# Mutations in a nanobody designed against a DUF3253 protein

The target is a DUF3253 domain-containing protein from Hyphomicrobiales.

Target sequence: MVDADTIRTAIRTVADEGGIGKSLCPSEVARALAGKDEKAWRLLMKPIRAVAVRMAEEGEIRLTRKGKPVDPRAFKGIYRITLGPDQC

Starting nanobody, numbered sequentially: QVQLVESGGGLVQAGGSLRLSCAASGSSFIPNLMGWYRQAPGKQREVVATSNKDGITIYADSVKGRFTISRDNDKNTVDLQMNNLKPEDTADYYCRALDISGSGTLSYYWGQGTQVTVSS

Modelled complex:
């Protein structure tokens, strides 16, 4: 399992490159760690989600679906990550 | 068997520079991720910088703008150029590699570490 500190740093780095107010797909984090081969980076999607949920519970990031905030402990499906204040 | 060998550590005054190097020997594959981690006395090991095999780099906030990671897939090496060093950068620095096989198996490799001491 990729360690949580590496994933947390990757999330912050990729999100910072997008800037305040922009969201990112978790697969961008997976590719930044594993490279562009989908068979490889797909394996990181569950660990990335687990770290992202914890970061959101701690207030470090926000998780959204279709542009709206979600409860990090109770959502399903496709989500995005943002560092900036929620615009809506 | 894959072995990671670090070099380049030492004692340097604050404001100085060091270059760390790590070579992966005994490997015919290119790891998905290579990087540098550090552990100061009494602290947990933390990521410093990583580079994936496609050249995407990740830096800890504390080292951005001062450290540069570079990777040579042909030589299977990863280097860390450390500029404007601070006493807070004092730690054991470890090279790490992550490989994801075609079957989805994750393998982790660690070097034995190299000490960096930054004096004021």
């Amino acid at each position: 399992m990729v360690d949580a500190d590496t994933i947390r740093t990757a999330i912050r780095t990729v999100a910072d490159e997008g800037g305040i107010g922009k969201s990112l797909c978790p697969s961008e984090v997976a590719r930044a760690l594993a490279g562009k081969d989908e068979k490889a980076w797909r394996l990181l999607m569950k660990p990335i989600r687990a770290v992202a949920v914890r970061m959101a519970e701690e207030g470090e990031i926000r998780l959204t679906r279709k542009g709206k905030p979600v409860d990090p402990r109770a959502f399903k499906g496709i989500y995005r990550i943002t560092l900036g204040p929620d615009q809506c | 068997q894959v072995q990671l060998v670090e070099s380049g550590g030492g004692l340097v005054q604050a404001g100085g520079s060091l270059r760390l190097s790590c070579a992966a020997s005994g490997s015919s594959f290119i790891p998905n991720l290579m990087g540098w981690y550090r552990q100061a006395p009494g602290k947990q090991r933390e990521v410093v910088a990583t580079s994936n095999k496609d050249g995407i780099t990740i830096y800890a906030d504390s080292v951005k703008g001062r450290f540069t990671i570079s990777r040579d897939n042909d030589k299977n090496t990863v280097d860390l150029q450390m500029n404007n060093l601070k006493p807070e950068d004092t730690a054991d620095y470890y090279c790490r590699a992550l490989d994801i096989s075609g079957s989805g198996t994750l393998s982790y490799y660690w070097g034995q570490g190299t000490q960096v001491t930054v004096s004021s």

All structures and effects on binding described here are computed predictions, not measurements.

## I58A and G104D

In the starting design, which serves as the first template, CDR2 residue Ile58 packs against target Thr9, Ala10, Thr13 and Ala32, while Gly104 in CDR3 grazes target Leu43. Together, I58A and G104D decrease the predicted affinity. Ala58 reaches only Thr13, and Asp104 remains marginal. Lost packing at position 58 is the likely cause, although neither mutation is tested alone.

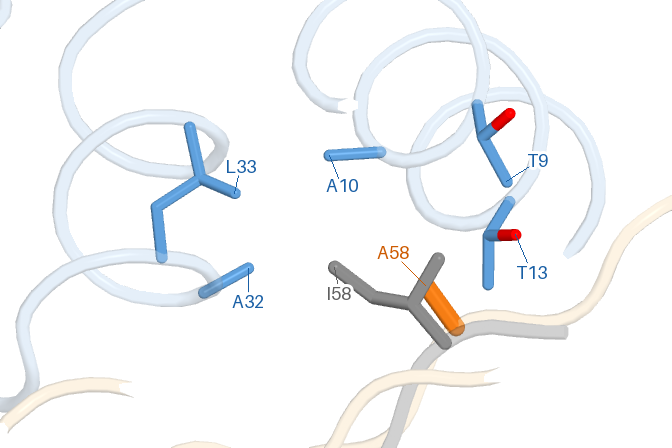
I58A beside target Thr9, Ala10, Thr13 and Ala32, with the old side chain in gray, the new one in orange and target residues in blue. In every panel, a dashed line is a polar contact in that particular model; the discussion ignores those that don't recur across predictions.

## I56R

Ile56 in CDR2 rests on target Ala32. With I56R in place, the binder is expected to bind better, and this mutant becomes the template. Arg56 keeps the Ala32 contact and adds a salt bridge to target Glu17, which probably explains the gain.

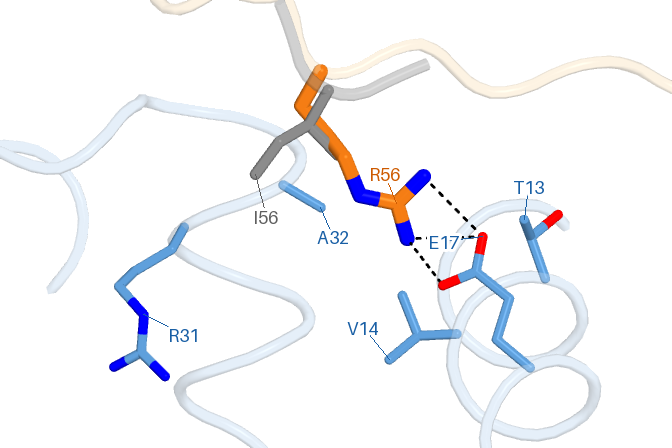
I56R with target Glu17 and Ala32.

## Y108I

Tyr108 in CDR3 packs on target Met1 and Val2 and hydrogen-bonds to their backbone. Y108I is about neutral for predicted binding and is not retained. Ile108 touches only Met1, while binder Leu98 picks up Val2. The tyrosine's hydrogen bonding appears dispensable.

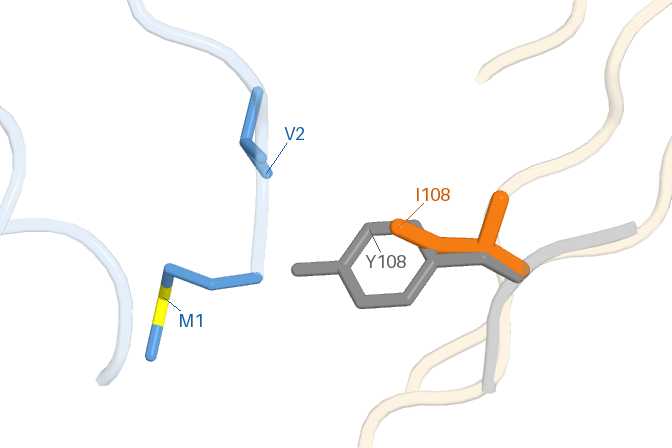
Y108I with target Met1 and Val2.

## N52L, R56K and I58T

In CDR2, Asn52 hydrogen-bonds to the backbone of target Arg31 and Ala32, Arg56 pairs with Glu17, and Ile58 covers Thr9, Ala10 and Thr13. The triple mutation sharply decreases the predicted affinity and is discarded. No reliable binding mode emerges, so the cause is uncertain. Leucine cannot reproduce the asparagine's side-chain hydrogen bonding, and threonine offers less nonpolar surface than isoleucine.

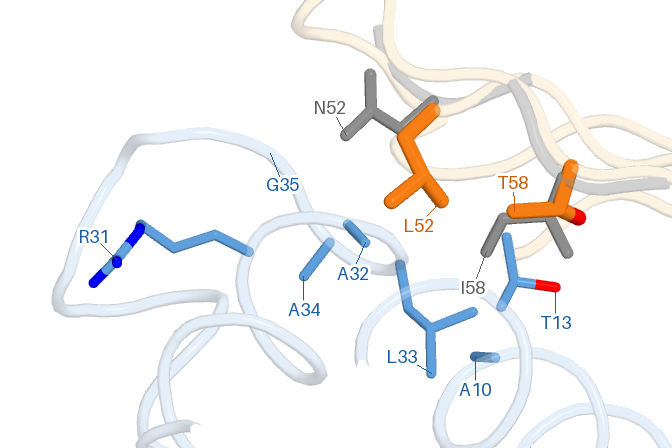
I58T and N52L laid onto the template's pose, near target Ala10, Thr13, Arg31 and Ala32.

## N52K and I58V

This mutant again replaces Asn52, which meets the target backbone, and Ile58, which lies on the Thr9–Thr13 helical face. With N52K and I58V, the binder is expected to bind far worse, and the template stands. The model cannot place it with confidence. A long lysine may fit poorly so near the backbone, but the shorter valine could also contribute.

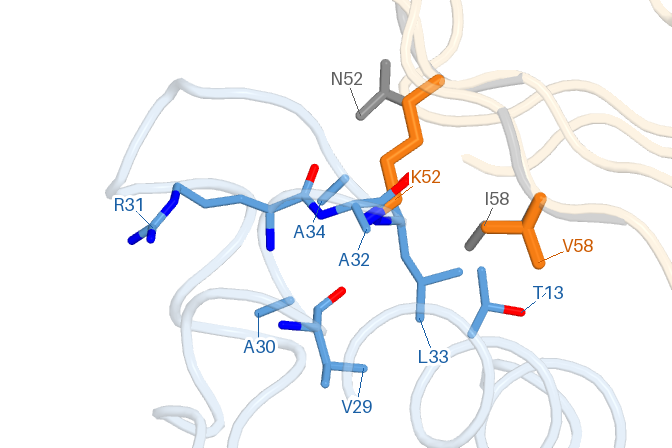
N52K and I58V laid onto the template's pose, near target Thr13, Arg31 and Ala32.

## I58D

Here Ile58 alone is replaced, at its contact with target Thr9, Ala10 and Thr13. I58D severely hurts predicted binding and is rejected. Asp58 holds only Thr13 and sits near the like charge of target Glu17, while framework Val47 loses its packing on target Asp5 and Thr6. Repulsion probably compounds the loss of hydrophobic contact.

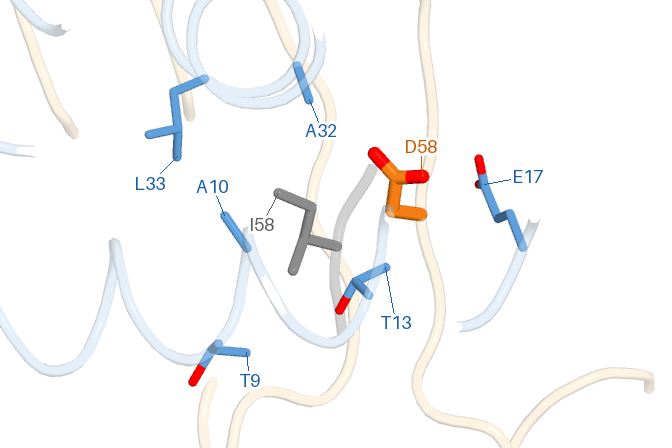
I58D with target Thr9, Ala10, Thr13 and Glu17.

## I58F and L98Y

Ile58 sits on the same helical face, and Leu98 in CDR3 only brushes target Val2. Pairing I58F with L98Y greatly decreases the predicted affinity, so both are dropped. Phe58 contacts target Ala10, Thr13 and Ala32, and Tyr98 packs on Val2 and hydrogen-bonds to Asp3. However, binder Arg96 loses its salt bridge to Asp3, and Val47 loses target Thr6 and Thr9. Either aromatic ring may be displacing established contacts.

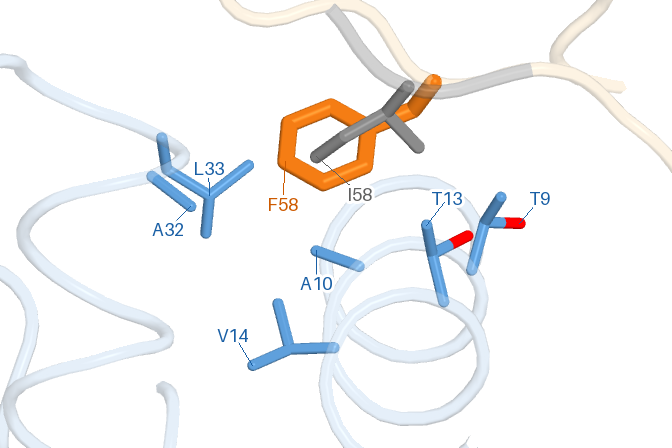
I58F with target Thr9, Ala10, Thr13 and Ala32.

## Y108T

The template's Tyr108 contacts target Met1 and Val2. With Y108T, the binder is expected to bind about the same, and the template is unchanged. Thr108 makes no lasting contact, while binder Leu98 packs on Val2 and Lys64 pairs with target Asp16. Position 108 again seems to contribute little.

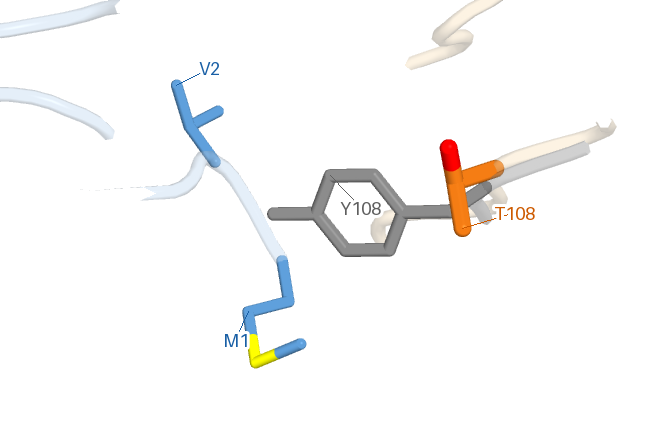
Y108T with target Met1 and Val2.

## N32D and Y108D

Asn32 in CDR1 packs on target Ala34 and hydrogen-bonds to its backbone, and Tyr108 lies on the target's N-terminus. N32D with Y108D helps predicted binding, and both enter the template. Asp32 only skims target Leu33, Ala34 and Ala40, and Asp108 has no stable partner. Elsewhere, binder Asn52 gains target Gly35, Ile58 regains Ala32, and the Tyr59 backbone bonds to Thr13. The aspartates' own contacts do not explain the gain, which may reflect a closer fit of CDR2.

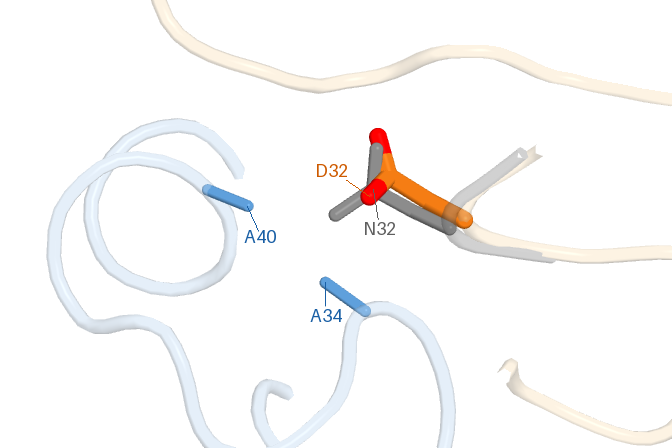
N32D with target Ala34 and Ala40.

## R56K and Y59L

Arg56 pairs with target Glu17, and neighboring Tyr59 bonds to target Thr13 through its backbone. R56K with Y59L leaves the predicted affinity essentially unaltered and is not adopted. Lys56 preserves the salt bridge and Ala32 packing, and Leu59 preserves the backbone bond. Either long, positive side chain appears to serve at position 56.

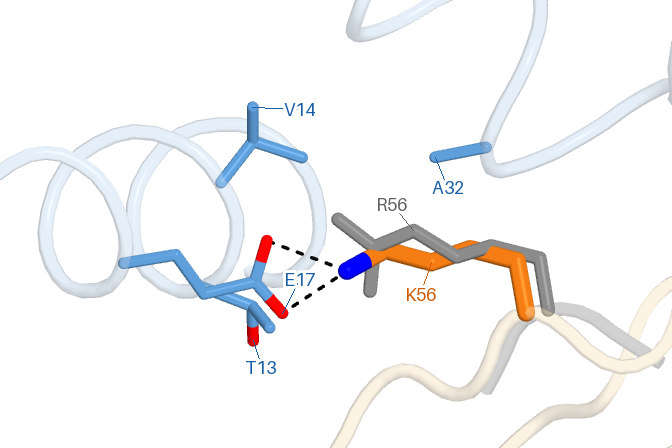
R56K with target Glu17 and Ala32.

## N52L, D54S and R96S

Asn52 and Asp54 in CDR2 hydrogen-bond to the target backbone, at Arg31 and Ala32 and at Lys36 respectively. Arg96 in CDR3 pairs with target Asp3. With N52L, D54S and R96S, the binder is expected to bind much worse, and the mutant is set aside. No dependable pose is found. Changing several polar anchors at once is a plausible cause, but their shares cannot be separated.

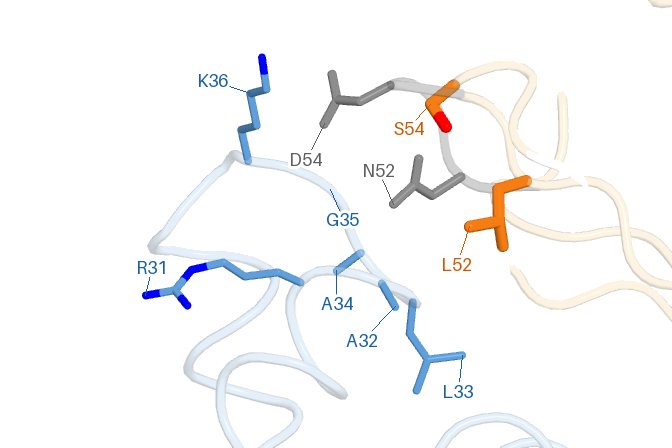
N52L and D54S near target Arg31, Ala32, Gly35 and Lys36.

## L33K and I100N

Binder Leu33 in CDR1 packs on the target's own Leu33, and Ile100 in CDR3 contacts target Val2, Ala34, Ala40, Leu43 and Leu44. L33K with I100N badly hurts predicted binding, and neither is kept. The complex is too uncertain to assign contacts. Both mutations put polar groups against nonpolar surface, where shedding water is likely to be costly.

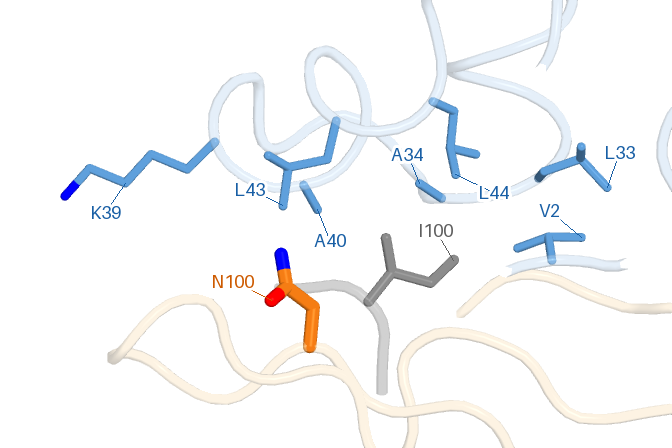
I100N laid onto the template's pose, near target Val2, Ala34, Ala40, Leu43 and Leu44.

## D54E, I100A and L106F

Asp54 contacts target Lys36, Ile100 covers the nonpolar patch around target Leu43, and Leu106 in CDR3 touches target Met1. D54E, I100A and L106F together increase the predicted affinity, giving a new template. Glu54 keeps the Lys36 backbone bond and adds packing on Gly35. Ala100 retains only Ala40, while Phe106 spans Met1, Ala40, Leu43 and Leu44. The smaller residue plausibly makes room for the ring, although no mutation is isolated. Framework Tyr37 also gains a hydrogen bond to target Asp3, while Asp61 loses its salt bridge to target Arg12.

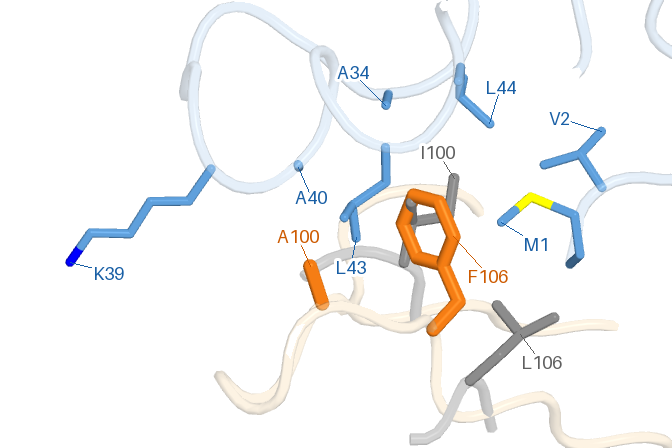
I100A and L106F with target Met1, Ala40, Leu43 and Leu44.

## N52T, Y59Q and G104E

Asn52 still bonds to the backbone of target Arg31 and Ala32, while Tyr59 lightly touches target Thr9 and Thr13, and Gly104 grazes Leu43. With N52T, Y59Q and G104E, the binder is expected to bind about as well, so the template stays. Thr52 trades the hydrogen bonding for packing on target Leu33, Ala34 and Gly35. The Gln59 backbone bonds to Thr13, and Glu104 remains peripheral. Compact size may therefore matter more at position 52 than the asparagine's particular bonds.

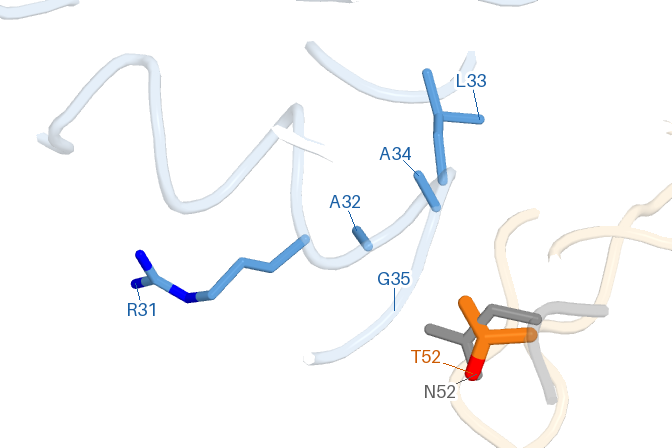
N52T with target residues Arg31 through Gly35.

## D32I

Asp32 packs on target Ala40, close to the like charge of target Asp37. D32I hurts predicted binding and is not carried forward. Ile32 packs on Ala34 instead, while binder Tyr37 loses target Asp3 and Leu98 loses Met1. The same losses accompany the preceding, neutral mutant, so the contacts leave this result unexplained.

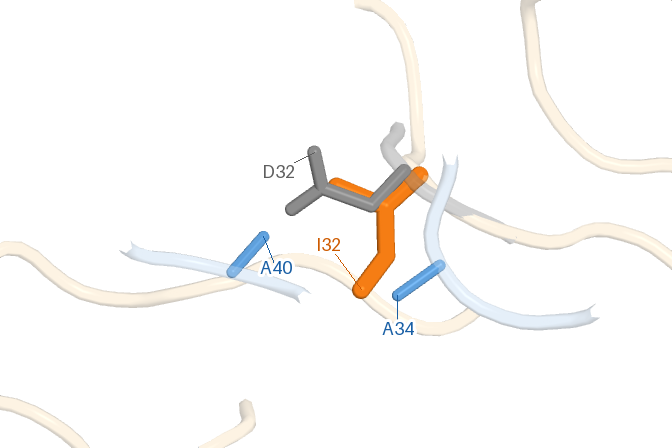
D32I with target Ala34 and Ala40.

## E54D, R56I and F106L

Glu54 contacts target Gly35 and Lys36, Arg56 pairs with Glu17, and Phe106 covers the Leu43 patch. Returning all three to their starting identities decreases the predicted affinity, and the template is kept. Asp54 loses Gly35, Ile56 loses the salt bridge, and Leu106 reaches only Leu43. The earlier I56R result implicates the salt bridge, and thinner packing beside the small Ala100 probably adds to the loss.

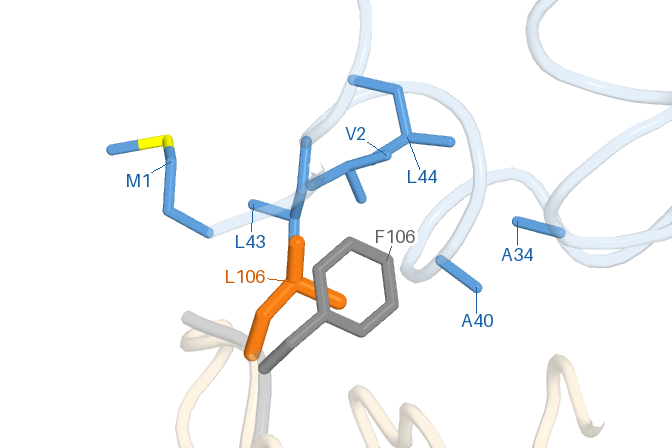
F106L with target Met1, Ala40, Leu43 and Leu44.

## Y59G

Tyr59 makes only glancing contact with target Thr9 and Thr13. With Y59G, the binder is expected to bind much the same, and the mutation is not adopted. Gly59 bonds to Thr13 through its backbone, as leucine and glutamine do, suggesting that this side chain matters little.

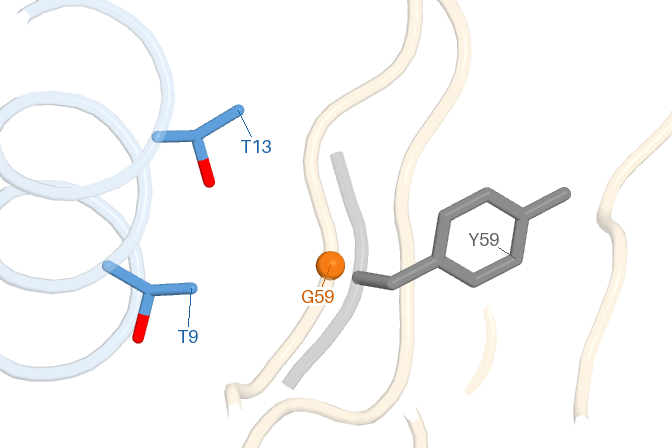
Y59G with target Thr9 and Thr13.

## What the predictions favor

The best design carries N32D, D54E, I56R, I100A, L106F and Y108D. It is predicted to bind far better than the starting nanobody, with a confidently modelled interface.

Final sequence: QVQLVESGGGLVQAGGSLRLSCAASGSSFIPDLMGWYRQAPGKQREVVATSNKEGRTIYADSVKGRFTISRDNDKNTVDLQMNNLKPEDTADYYCRALDASGSGTFSDYWGQGTQVTVSS

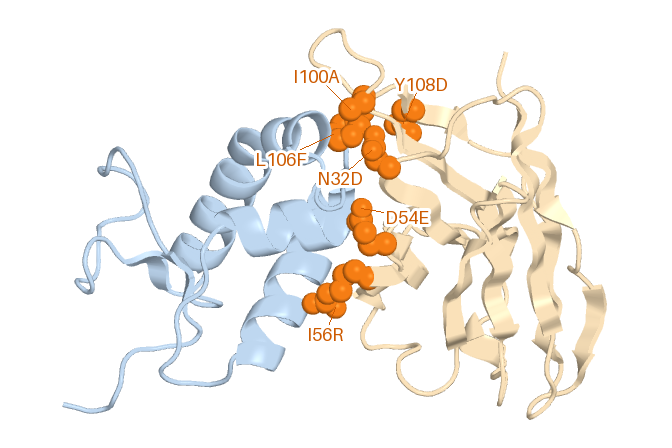
The final complex, with the target in pale blue, the binder in pale orange and side chains that differ from the start as orange spheres.

The predictions favor hydrophobic cover on two target surfaces. The Thr9, Ala10 and Thr13 face suits isoleucine at binder position 58, where every mutant with a replacement fares worse. The patch of Met1, Ala40, Leu43 and Leu44 suits Phe106 paired with a small Ala100. Binder Leu33, Val47 and Leu98 supply further packing.

Around these surfaces, the model favors arginine or lysine at position 56 to meet target Glu17, the clearest individual gain. Along the target's Arg31–Lys36 stretch, it accommodates a compact asparagine or threonine at position 52 and glutamate at 54. Arg96 and Tyr37 engage target Asp3, although neither is tested alone. Aspartate is preferred to isoleucine at position 32, while positions 59 and 108 tolerate varied side chains.

The main thing to avoid is negative charge at position 58, near target Glu17. Combined mutants also argue against leucine or lysine at 52, paired aromatics at 58 and 98, and polar replacements of the nonpolar residues at 33 and 100.